A tyrosine of the target lay beside a patch of nonpolar side chains, its hydroxyl hydrogen-bonded to a tryptophan of the binder. The target was an HTH iclR-type domain-containing protein from Sphingomonadales, and the binder a three-helix minibinder of 63 residues. All structures and binding outcomes here were predicted by computer, and none was measured.

Target sequence: MASGTFDTRFGKLHALHSDALTRYLVECRHACDGDLDLFLIMAIIGERTFSAPRAPDSMSHDEFVTGTVGKIAPQPINLQSIADFSGIPRETVRRKLEILIGRGWVQRGEHGYVTATDVANHDLADLTSSTVRYLAAIETMLESQTVRSEV

Starting binder sequence: SESTAEIMIRILDALLAKGRPVTLSEFISVYKDVDKKKKKKGQYLSWWEFWLVFFYLLVKNRQ

Co-folded model of the target and the binder:
Amino acid sequence: MASGTFDTRFGKLHALHSDALTRYLVECRHACDGDLDLFLIMAIIGERTFSAPRAPDSMSHDEFVTGTVGKIAPQPINLQSIADFSGIPRETVRRKLEILIGRGWVQRGEHGYVTATDVANHDLADLTSSTVRYLAAIETMLESQTVRSEV
Amino acid sequence: SESTAEIMIRILDALLAKGRPVTLSEFISVYKDVDKKKKKKGQYLSWWEFWLVFFYLLVKNRQ
């Protein structure tokens, strides 16, 4: 079982986490002019461009890190795949891609495939700070289970 | 040149070599130090790269 105060504090800790999570989601939404679907589309495209490519199922953690960080080619993604992954209607994805391209955050390649640009990295840098604040709130919540004087 | 993500991974590996898991507080401190130096050069750890480095740490902490 949890230590002496864990069960009695679970509701409060859950409420604090729910608040931190919803604040983080609001910041994600604000990064894209109050359009959460626009944020989701941008996040999907950036994942394919900047994160590791879809590795074979058998690639180990060590193989990935030693050979690949910062060196893996982008995996472009097309309109239909974005719609399928997100559940956002295809025509809505098309219109929002035009917005992202107009901001310089997304660029078109061959056959209607798209990638994210370094402009997106610069313009969305505040999201990294927002993510750190969310993680710091979690750290504080977990530490409060053992240190009451920090309130 | 070395990316911000590669720099963070190198620092985290050095901390992990001490034989104990890196705490979330230590990770956040490493991020803030690296971010501060890189912002002076107009370079940023992207939101996508941040999650890559964070997941790298989660996996290494279990080893």

That tyrosine was target Y24, and its partner was W47 in the binder's third helix. Each mutant was built from the reference, the best design up to that point, and compared with it.

The first mutant combined Y31S, L45S and L52F. Binder Y31 had rested on target T128 and V132, loop residue L45 had made a backbone hydrogen bond to target T128, and L52 had touched target F64. The mutant was a much poorer predicted binder, with no reliable pose. The two small serines may have removed supporting bulk, though no swap could be singled out.

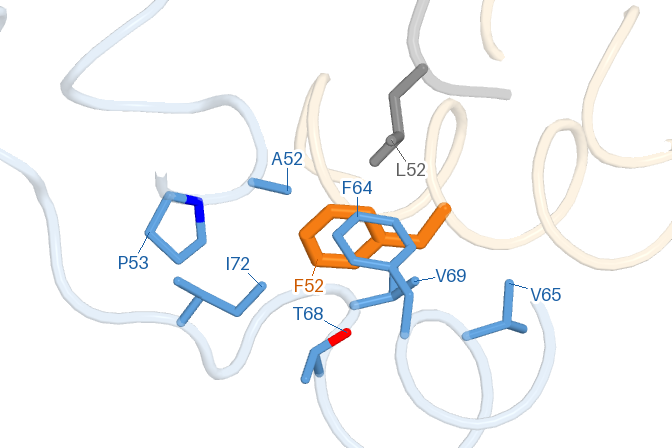
L52F overlaid on the reference pose near target F64 and V65, with the old side chain gray, the new one orange and target residues blue. Dashes in these pictures mark polar contacts in a single prediction; the text goes by what most predictions agree on, which may be fewer bonds.

S46V altered the loop just before the third helix, where the serine lay against target N121. This swap alone was computed to be highly unfavorable. No dependable pose emerged, but serine often caps the start of a helix, a job that branched, nonpolar valine cannot do.

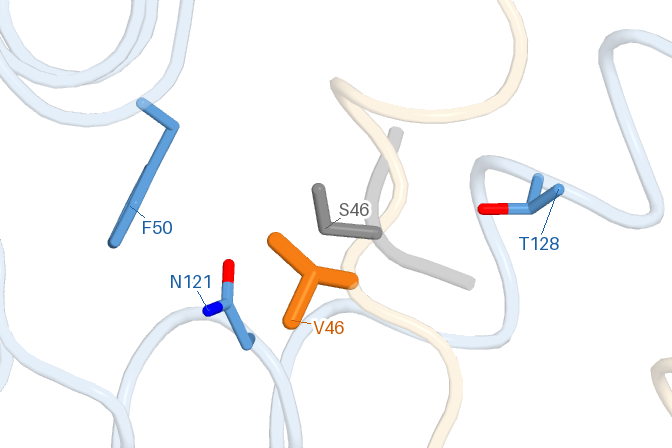
S46V overlaid on the reference pose, with target F50, N121 and T128.

Next came A5G, L24Q and K39F. Binder A5 had grazed target V69, L24 in the second helix had packed against target L135 and E139, and K39 had no lasting contact. Much weaker binding was expected, and the placement was uncertain. Glycine may have loosened the first helix, or polar glutamine may have suited target L135 poorly.

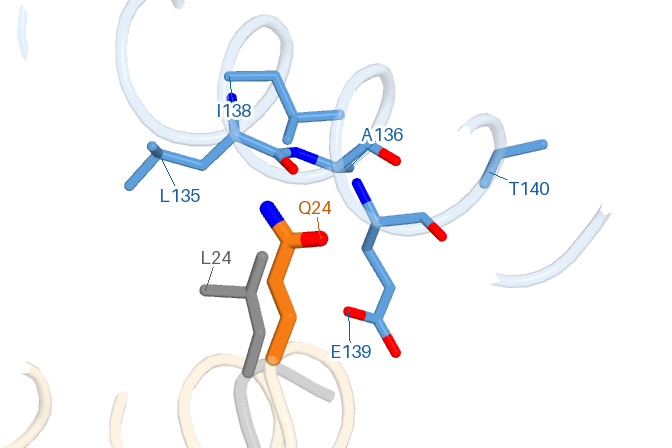
L24Q overlaid on the reference pose, near target L135 and E139.

L24K, I28M and K60Q were tried together. Binder L24 and I28 had shared target L135, with I28 also reaching target A136, while K60 had touched target H61 and paired with target D62. The result was a poorer predicted binder. Its pose was unresolved, so a charge beside the nonpolar patch was only one possible cause.

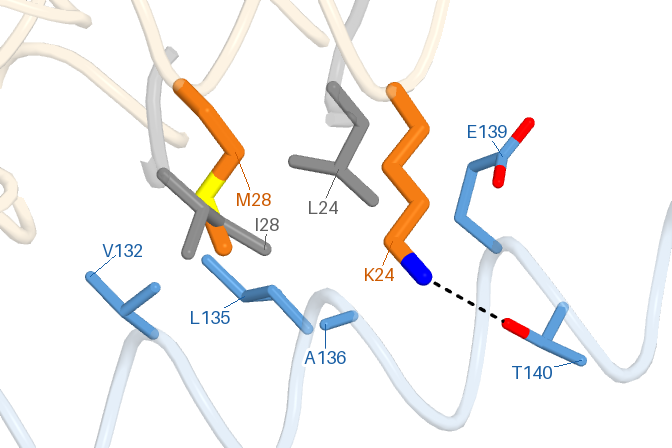
L24K and I28M near target L135, A136 and E139.

Another mutant carried Y31F, W47I and L52Y, again changing the partners of target V132 and F64. Binder W47 had hydrogen-bonded to target Y24, T128 and T131 and nestled against target F39, A43 and L127. The combination was computed to be unfavorable, and its pose was doubtful. Losing the tryptophan was a plausible cause, since isoleucine has neither its broad ring nor its side-chain hydrogen-bond donor.

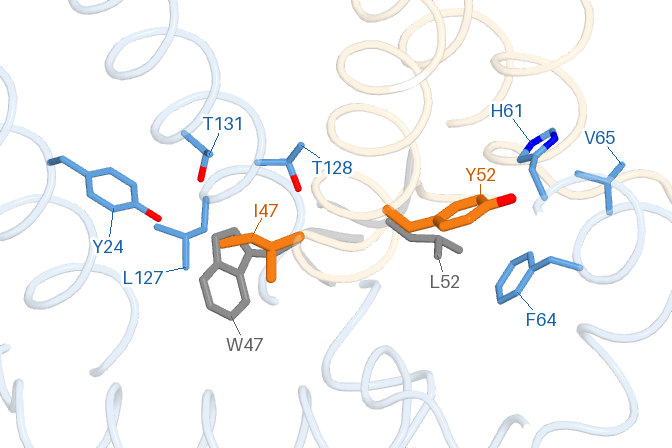
W47I and L52Y, with target Y24, F64, L127 and T131.

F50M, Y56R and K60L all fell in the third helix. Binder F50 had covered target T128, T131, V132 and L135, Y56 had touched target H61 and V65, and K60 had paired with target D62. Predicted binding was essentially unchanged. Methionine kept all of that patch except target L135, and arginine took over the salt bridge to target D62, perhaps offsetting the lost lysine. The reference stayed in place.

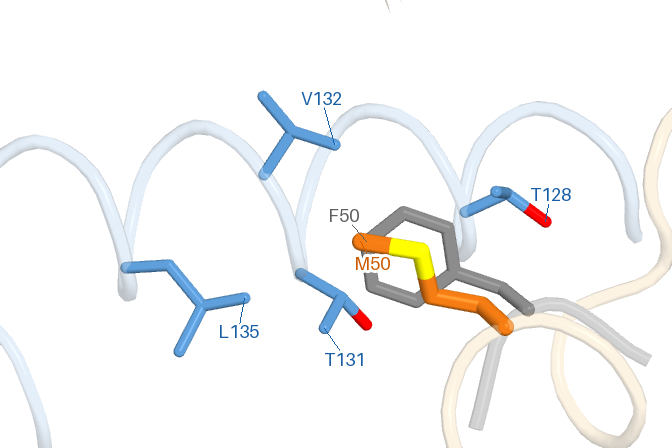
F50M against target T128, T131, V132 and L135.

Y44F removed the hydroxyl from a loop residue lying on target H122 and A125. The mutant was expected to bind about as well as the reference and was not kept. Phenylalanine met target N121 and H122, suggesting that the hydroxyl contributed little.

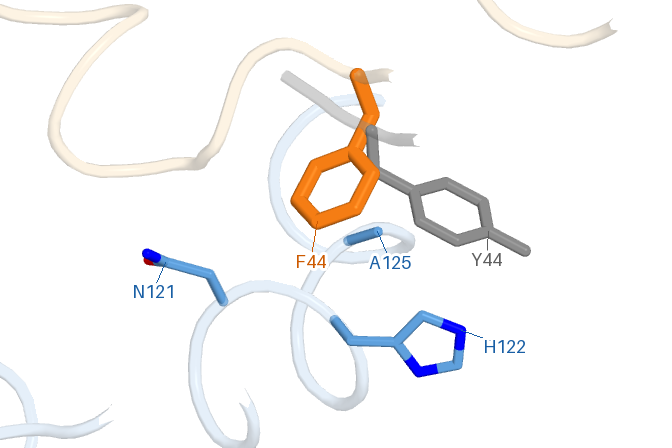
Y44F beside target N121, H122 and A125.

E6Y and W48V were then joined to F50M. Binder E6 had touched target V69, F50 had covered the patch around target V132, and W48 had spanned target M42, A43, G46, E47 and F50, hydrogen-bonding to the backbone of target A43. This was a far poorer predicted binder, without a settled pose. Valine probably could not fill the tryptophan's space, although the other swaps may have contributed.

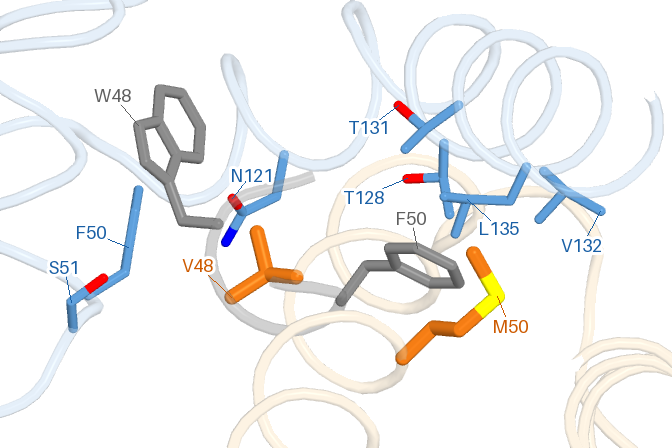
W48V and F50M overlaid on the reference pose, with target F50, N121, T131 and L135.

K32W replaced a second-helix lysine that only brushed target V132. The mutant was expected to be a stronger binder and became the reference. Tryptophan lay across target S129 and V132, and neighboring binder Y31 gained packing and hydrogen bonds with target S129, although binder I9 left target V69. The large ring probably covered surface that the flexible lysine had left open.

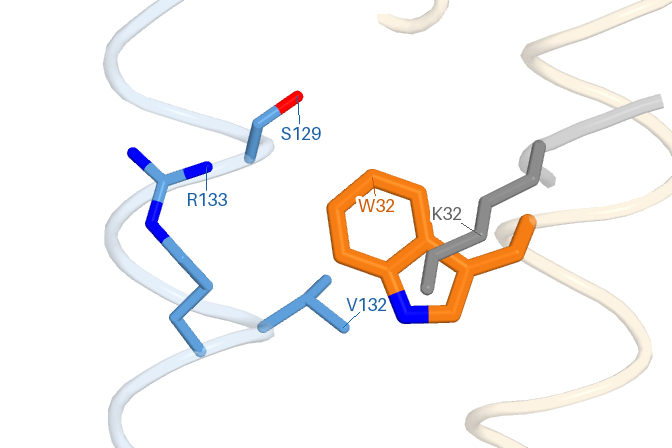
K32W with target S129, V132 and R133.

On this new reference came E6D, I28T and F54R. Binder E6 had skimmed target V65, I28 had contacted target V132, L135 and A136, and F54 had touched target L135 and the terminal V151. The set was computed to be strongly unfavorable. Aspartate formed a salt bridge with target R54, but threonine held only target V132 and the new arginine scarcely reached target L135. The lost nonpolar packing apparently outweighed the added ion pair.

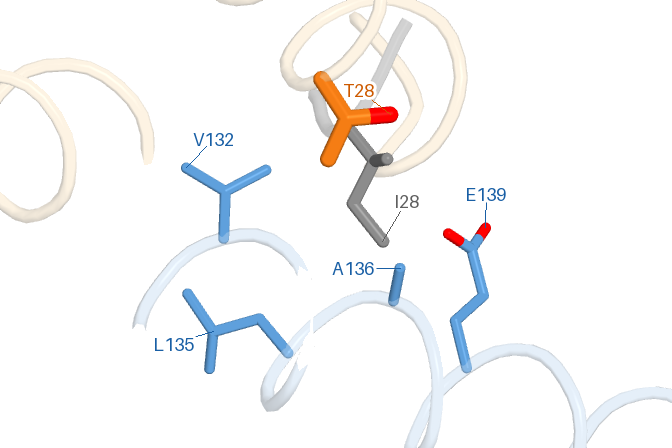
I28T near target V132, L135 and A136.

I9K, L24V and I28Y changed three aliphatic residues. Binder I9 had leaned on target V65, while L24 and I28 had flanked target L135. A much weaker binder was predicted, with no trustworthy pose. A charge, a shortened side chain or a bulky ring could each have disturbed these close fits.

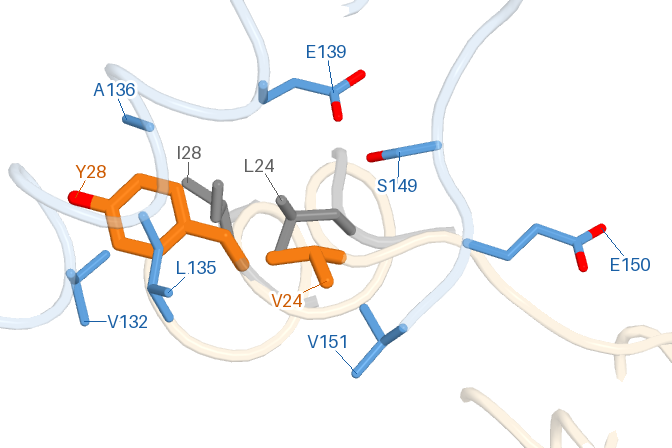
L24V and I28Y overlaid on the reference pose, near target V132, L135 and E139.

L24Y, S25D and W32Y followed. Binder L24 had touched target L135, E139 and V151, S25 had met target E139, and W32 had covered target S129 and V132. This mutant was a far poorer predicted binder and could not be placed reliably. Aspartate may have been repelled by target E139, though either tyrosine could also have fitted badly.

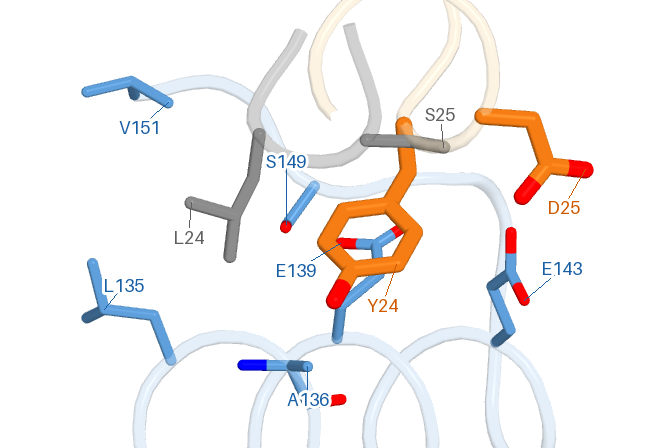
L24Y and S25D overlaid on the reference pose, near target L135, E139 and E143.

E6Y, L24V and F50M reappeared in a new combination. Binder E6 had been barely in reach of target V65, and both L24 and F50 had packed against target L135. Binding was expected to be much weaker, and the pose was again uncertain. Methionine had been tolerated once, so the other swaps, or the thinning of two contacts with target L135 at once, seemed likelier causes.

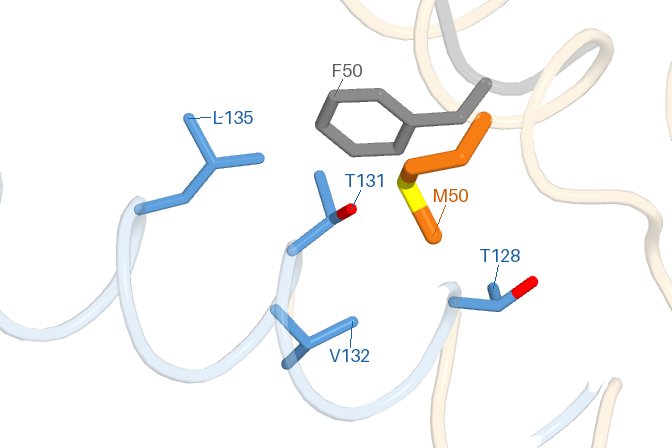
F50M with target T128, T131, V132 and L135.

L58K changed a third-helix leucine that touched target V151. The swap was computed to be unfavorable. Lysine found no stable partner, and binder L24 slipped off target L135. A charge may have suited this nonpolar position poorly, though the contacts alone did not settle the cause.

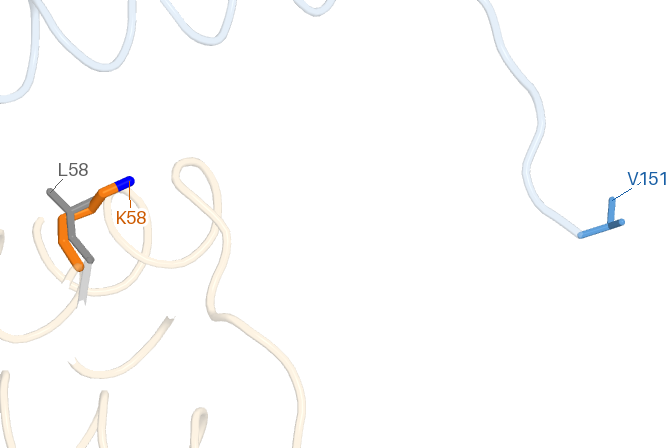
L58K near target V151.

A5K, L52Y and L58I were made together. Binder A5 had no persistent contact, L52 had packed against target F64, and L58 against target V151. The mutant was a better predicted binder and took over as the reference. Lysine grazed target G67 and T68, tyrosine stayed on target F64, and binder W48 gained target A120 and N121. Aromatic packing may have helped, but L52Y had also appeared in a poorer predicted binder and was never tested alone. As with L58K, the contacts of binder position 58 with target V151 and of binder L24 with target L135 vanished, so neither seemed essential.

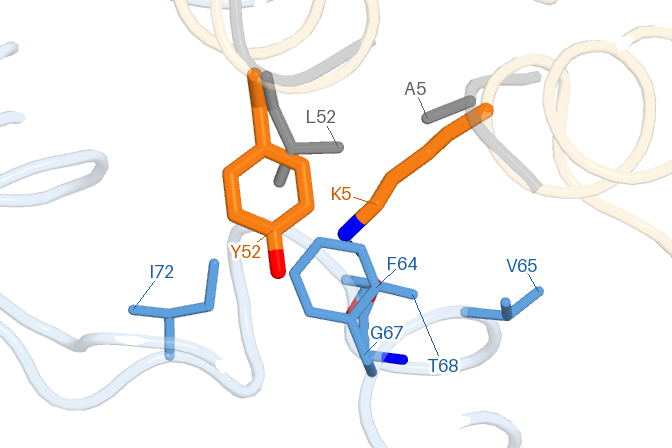
L52Y and A5K near target F64, G67 and T68.

K37E, K38M and V53I changed two second-helix positions and one in the third, none in regular contact with the target. Stronger binding was predicted, and all three were kept. Isoleucine reached target F64, binder K5 packed against that residue and hydrogen-bonded to its backbone, and binder E6 settled on target V65. Closer enclosure of target F64 was a plausible reason, although the other two swaps, still out of contact, may have acted through the fold or overall charge.

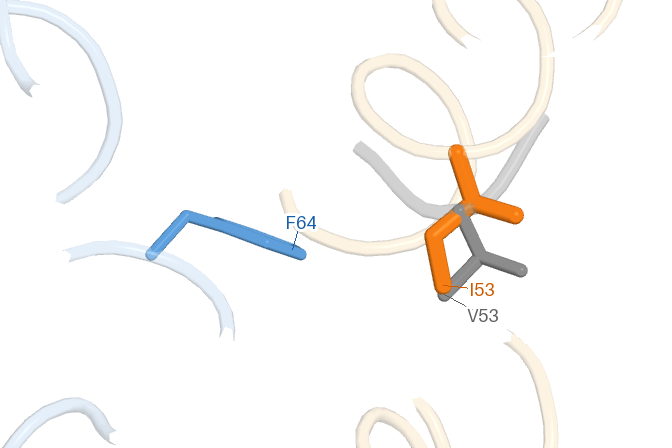
V53I beside target F64.

This last reference was the best design overall. It carried A5K, K32W, K37E, K38M, L52Y, V53I and L58I, had a confidently modelled interface, and was a far better predicted binder than the start.

Final binder sequence: SESTKEIMIRILDALLAKGRPVTLSEFISVYWDVDKEMKKKGQYLSWWEFWYIFFYLIVKNRQ

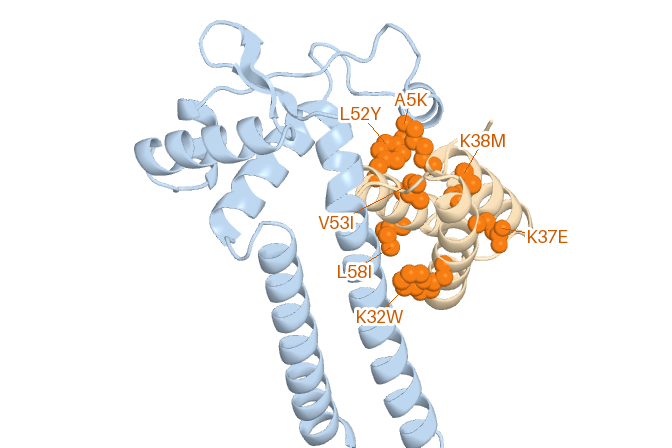
The final complex, with the target pale blue, the binder pale orange and the changed side chains as orange spheres.

For this target, the predictions favored tryptophans at binder positions 47 and 48, the first hydrogen-bonding to target Y24 and T131 and the second lying over target M42, A43 and G46. The target helix running from T128 to E139 was best served by binder L24, I28, Y31, F50 and F54, together with tryptophan at position 32, the only gain traced to a single swap. Target F64 was well accompanied by binder Y52, I53 and K5, and the binder's loop called for serine at 46 while accepting either tyrosine or phenylalanine at 44. The predictions argued against valine at binder position 46 and lysine at 58. With less certainty, since those swaps came in groups, they also argued against shrinking the central tryptophans, placing polar side chains against target L135, or setting an acid beside target E139.